# Minibinder variants against cystatin-B from Scophthalmus maximus

The binder covers a largely nonpolar surface of cystatin-B, a cysteine protease inhibitor, made up of a short N-terminal helix, several strands and nearby loops.

Target sequence: MQCFTSSAILAAMSDTKDGDEETQQICNQVKTMVEYNTKKTYEEFRAVQYKVQFVAGKNLFIKVHVGGDDYLHLNVFQVHLSDEKRLLHVLTDMGKEDPFTFF

Starting binder, 67 residues: MTLEEFIEEMRREHPKFFESLVAPVIAEQFYVHGKGKSIETIKNSFREYANAKTPEEAQRIFQEFIQ

Computed backbone of the complex, before any changes:
């Protein structure tokens, strides 16, 4: 029966991890694209947490602190064996404890 | 067949898989890395990927495909 959702593969998400230097560099690489999408400029843009799925590349969900109690959630795909990053989605106006939404 | 046509055919075959925003990007990786293979080979490899039972099986399918 092919009714089983393949979402089990897409739902195979890492535990939440603390932001690290690599994740921050990914955020920096997509920052201009994020600013274009949100129509804001961010002085603080700090990756605080992330989750990753390995799906023909790396699909990342990153919580970014942008000041005060204001956070963004980014969905960024990193192409397999490449430095290419694709910004898939941005959620604005997130709170510190808001869980990731998996699109 | 164009990339758009490939993605739409795979979407019609795997609607639950394509509920995720990353699904069309995954399909694109098969299409792009499959350059030089027959379209049926590309489709069959993606079908195996979308139907894999574990993340490890899915990654093996993709990694073997792009070799």

Structures and binding outcomes here are all computed, and none of these binders has been made or tested.

At the start, binder L21 lies against target H89 and F103. In the binder's third helix, V22, V25, I26 and Q29 cover target V55, A56, N59, F77 and L88, and E28 forms a salt bridge with target R86. Binder Y49 and Q59 hydrogen-bond to the backbone of target A56, while binder P55 and F62 reach target A12 and H80, respectively.

Every mutation is in the binder, and each variant is built on and compared with the best design so far.

## F to D at position 17, A to G at position 50

Together, these mutations are predicted to weaken binding. In the second helix, F17 grazes target S6, whereas D17 rests against target F4. In the fourth, G50 brushes target C3 and F4, where A50 has no steady partner. Binder S20 gains a hydrogen bond to the target's F103 backbone. These gains do not explain the outcome, though both new residues tend to destabilize helices.

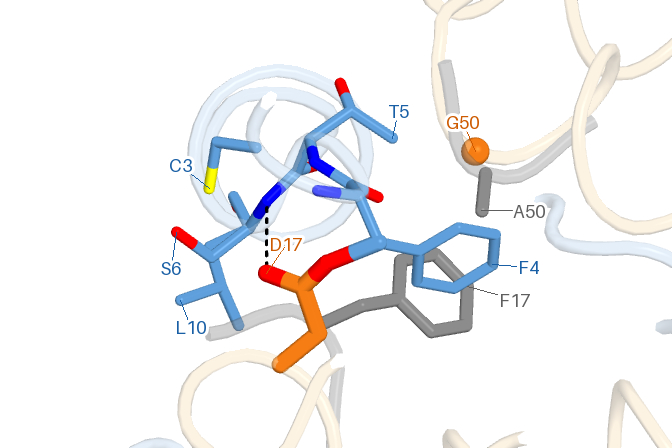
F to D at 17 and A to G at 50 near target C3, F4 and S6, with old side chains gray, new ones orange and target residues blue. Throughout, dashed lines are the polar contacts of just the one model drawn; the text goes by what most predictions agree on, which may be fewer bonds.

## S to G at position 20, E to Y at position 28

Predicted binding is much weaker with this pair, and the binder has no reliable placement. Loop residue S20 lightly touches target L10 and F103. Tyrosine lacks the charge that pairs E28 with target R86, a plausible cause, although a more flexible loop could also contribute.

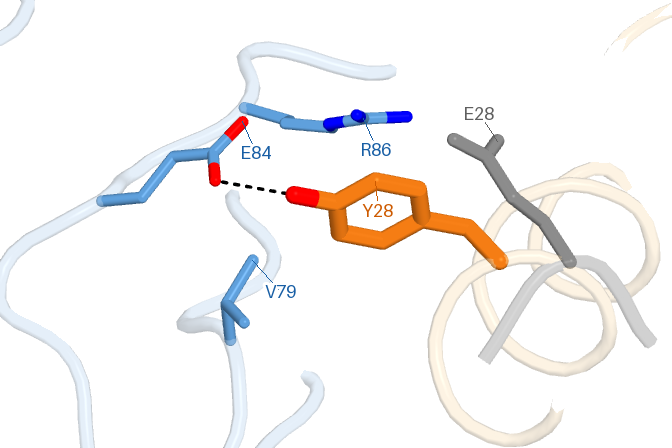
E to Y at 28, with target V79, E84 and R86.

## A to G at position 58

This variant is expected to be a stronger binder and becomes the best design so far. Position 58, in the fifth helix, only skims target I9 with either residue. Elsewhere, binder F17 now packs against target S7, and binder A52 against I9. Removing the methyl group may let the binder settle closer to the target's N-terminal helix.

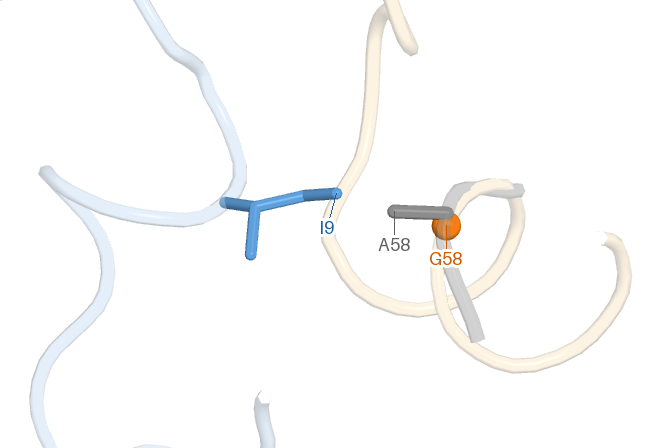
A to G at 58, beside target I9.

## V to I at position 25, E to V at position 28

The two mutations are predicted to weaken binding greatly, leaving the docking uncertain. Isoleucine adds bulk where V25 fits against target F77 and L88, and V28 cannot form the salt bridge with target R86. Their effects cannot be separated.

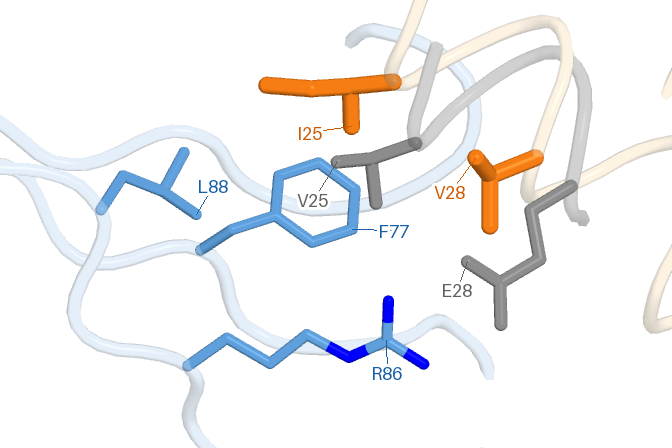
V to I at 25 and E to V at 28, with target F77, R86 and L88.

## Y to H at position 49

Histidine here gives much weaker predicted binding. In the best design so far, Y49 in the fourth helix lies on target I9 and V55 and hydrogen-bonds to the A56 backbone. H49 holds no steady contact, probably because it is shorter and more polar. The binder also shifts, losing the packing of its F17 and A52 on target S7 and I9.

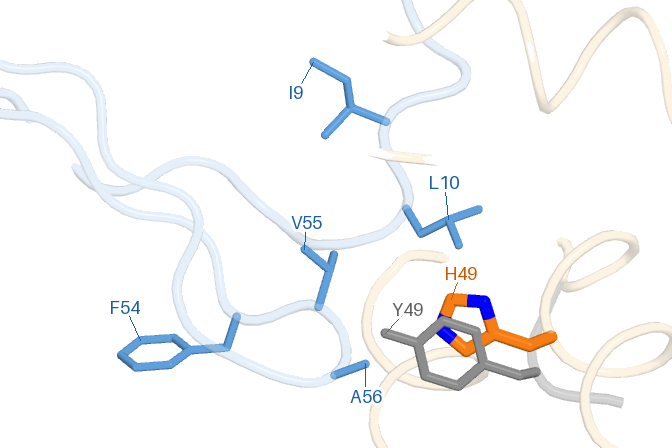
Y to H at 49, with target I9, V55 and A56.

## E to W at position 19, Q to Y at position 29

This variant is expected to be a far weaker binder, and no dependable binding mode emerges. E19, in the second helix, hardly reaches target F103, while Q29 sits against target A56 and F77. Either new aromatic ring may be too bulky for its site.

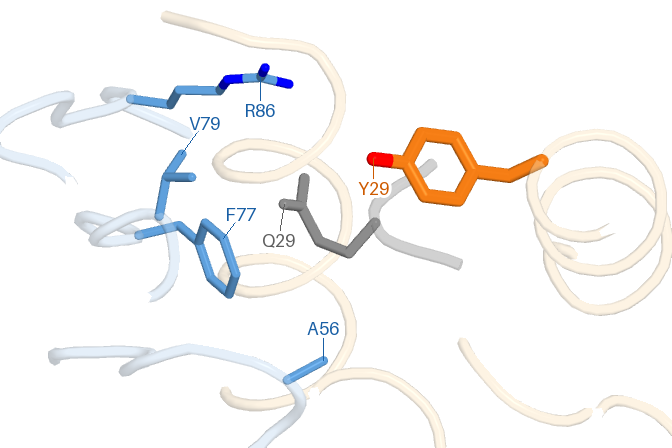
Q to Y at 29, overlaid on the earlier design's pose, with target A56, F77 and V79.

## E to D at position 28

Shortening this side chain is predicted to weaken binding sharply. D28 keeps the salt bridge with target R86, but binder Q29 loses its packing on target A56. Charge alone thus appears insufficient: glutamate's extra methylene may let it reach R86 without displacing the third helix, and glutamate also suits helices better.

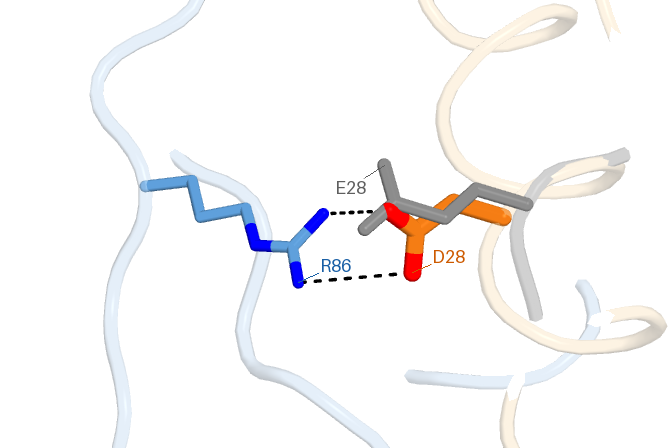
E to D at 28, facing target R86.

## V to E at position 22, E to V at position 28

Predicted binding is far weaker for this combination, with no trustworthy pose. V22 nestles against target N59, F77 and L88, a mostly nonpolar site where a carboxylate would likely be costly to bury. V28 also removes the charge facing target R86, so either mutation could be responsible.

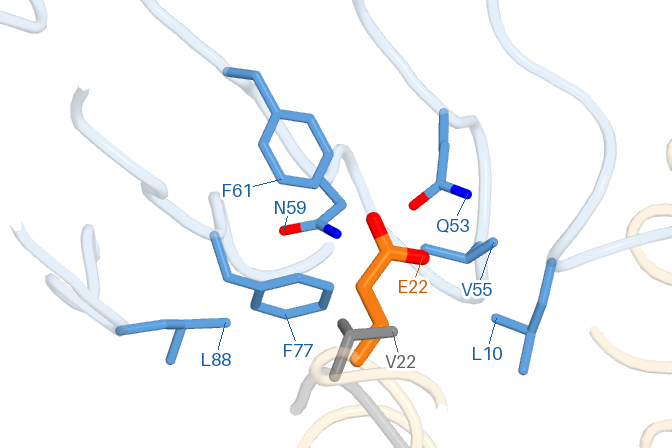
V to E at 22, overlaid on the earlier design's pose, with target N59, F77 and L88.

## I to V at position 26, E to Q at position 28

These conservative mutations are predicted to weaken binding substantially. V26 still packs on target V55 and A56, and Q28 replaces the salt bridge to target R86 with a hydrogen bond. Binder V22 trades target L88 for V55, and binder S20 gains a hydrogen bond to the target's F103 backbone. The lost charge may matter, but so may the smaller side chain at 26.

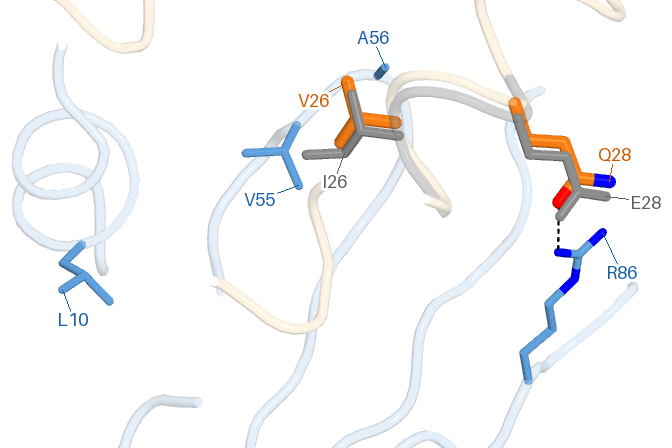
I to V at 26 and E to Q at 28, with target V55, A56 and R86.

## Q to R at position 59

Predicted binding is essentially unchanged, and the mutation is not kept. In the best design so far, Q59 in the fifth helix only brushes target F54, V55 and A56. R59 has no lasting contact, so there seems to be little to lose here.

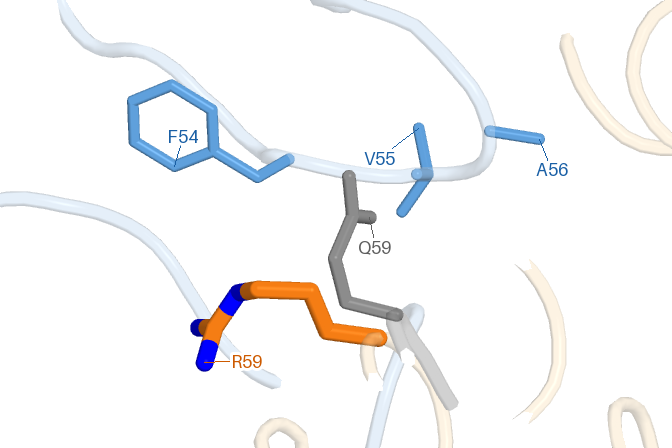
Q to R at 59, near target F54, V55 and A56.

## I to F at position 26, F to I at position 62

The swap is expected to make a much weaker binder, whose position on the target is unresolved. I26 packs on target V55 and A56, and F62, in the fifth helix, on target A56 and H80. A ring at 26 may crowd this target loop, while isoleucine at 62 gives up a broad aromatic face.

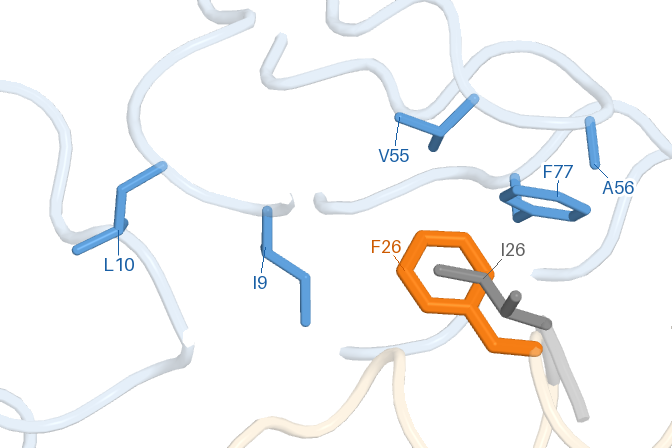
I to F at 26, with target V55, A56 and F77.

## L to P at position 21

Proline in this loop is predicted to weaken binding. L21 spans target H89 and F103, whereas P21 retains only F103. The compact ring probably lacks leucine's reach, and it also removes a backbone NH.

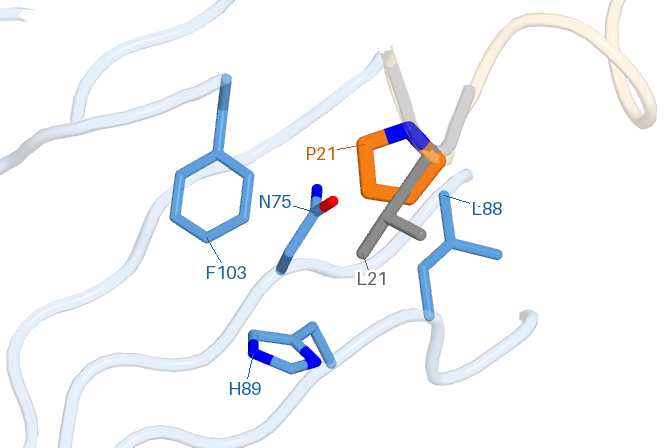
L to P at 21, with target H89 and F103.

## I to S at position 26

Predicted binding is much weaker with serine, and the binder cannot be placed with confidence. A small polar side chain is unlikely to replace the nonpolar cover that I26 gives target V55 and A56. As a single mutation, this points directly to the importance of position 26.

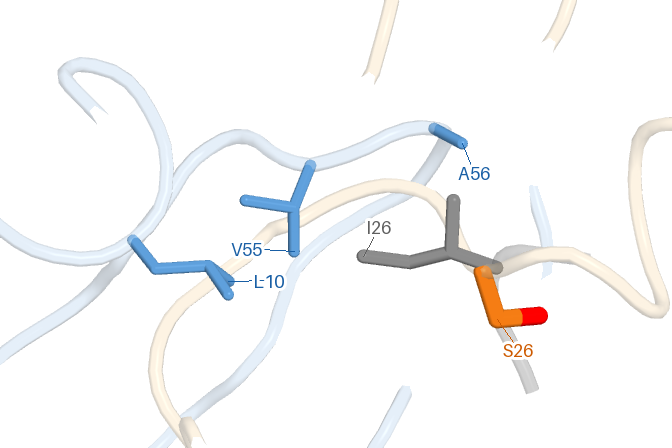
I to S at 26, overlaid on the earlier design's pose, with target L10, V55 and A56.

## V to I at position 22, I to E at position 26

This pair is predicted to weaken binding severely, and the modelled pose is unreliable. Isoleucine enlarges the residue facing target N59, F77 and L88, while glutamate brings a charge to nonpolar target V55 and A56. The charge is the likelier problem on chemical grounds, but neither mutation is tried alone.

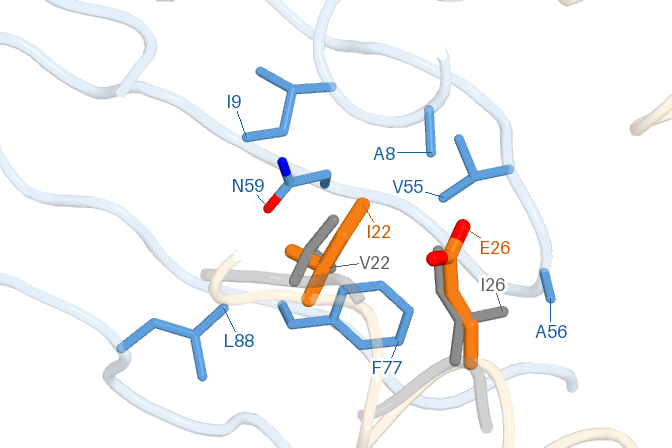
V to I at 22 and I to E at 26, with target V55, A56, N59, F77 and L88.

## Y to N at position 49

The asparagine variant is expected to be a far weaker binder. N49 keeps neither tyrosine's packing on target I9 and V55 nor its hydrogen bond to the A56 backbone. As with histidine, a shorter polar side chain appears unable to bridge the gap.

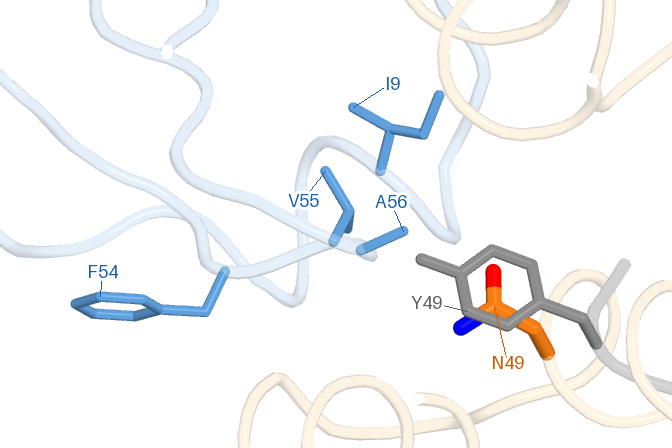
Y to N at 49, with target I9, V55 and A56.

## V to P at position 25

Predicted binding is weaker with this mutation. P25 packs on target F77 and L88 as valine does, so the contacts offer no explanation. Proline may strain the binder's third helix.

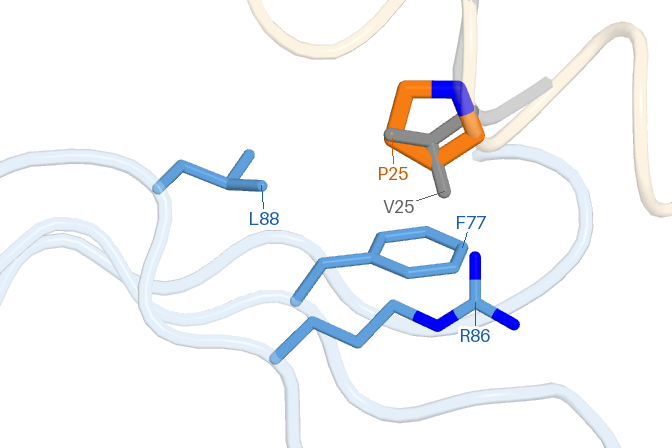
V to P at 25, with target F77, R86 and L88.

## S to A at position 20, F to W at position 62

These mutations are predicted to strengthen binding, and both are kept. A20 packs against target L10, which serine only grazes. W62 presents a larger ring to the same target residues as phenylalanine, A56 and H80. Both plausibly improve nonpolar packing, but neither can be credited alone.

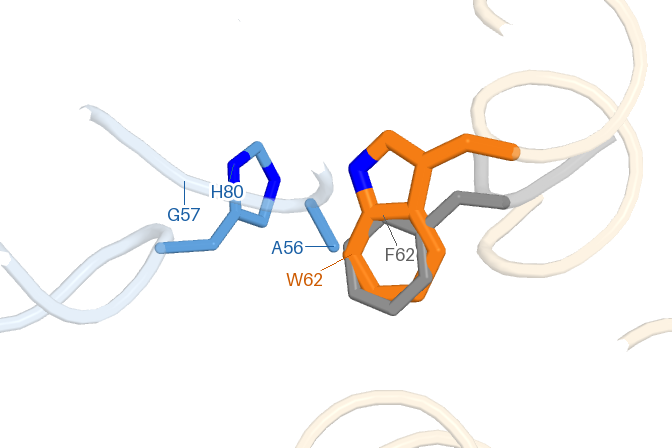
F to W at 62, with target A56, G57 and H80.

## The final design and the target's preferences

The best design overall carries S to A at position 20, A to G at position 58 and F to W at position 62. It has a confidently modelled interface and stronger predicted binding than the start.

Final sequence: MTLEEFIEEMRREHPKFFEALVAPVIAEQFYVHGKGKSIETIKNSFREYANAKTPEEGQRIWQEFIQ

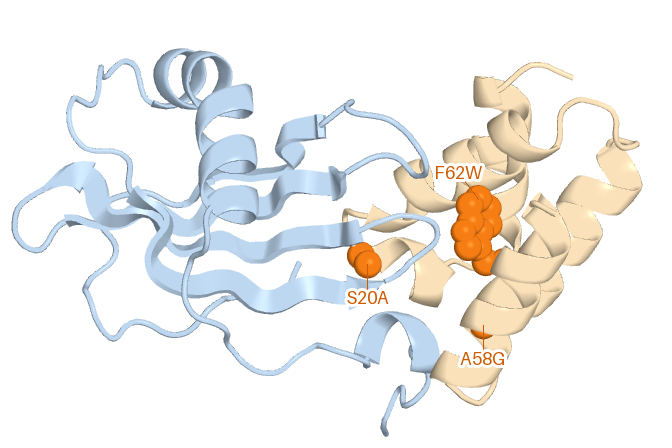
The final complex, with the target pale blue, the binder pale orange and side chains that differ from the start as orange spheres.

The predictions favor a nonpolar face on the binder's third helix: valine at 22 against target N59, F77 and L88, valine at 25 against F77, and isoleucine at 26 against V55. Beside these, they favor glutamate at 28 for target R86, leucine at 21 for target H89 and F103, and the long aromatic tyrosine at 49 for target I9. Glycine suits position 58, and alanine at 20 with tryptophan at 62 is favored as a pair, covering target L10, A56 and H80. Position 59 tolerates either glutamine or arginine.

The predictions argue against serine at 26, shorter polar residues at 49, proline at 21 or 25, and even the like-charged aspartate at 28. Uncharged residues at 28, charges at 22 or 26, and added bulk along the third helix also accompany weaker predicted binding, though that evidence comes only from paired mutations.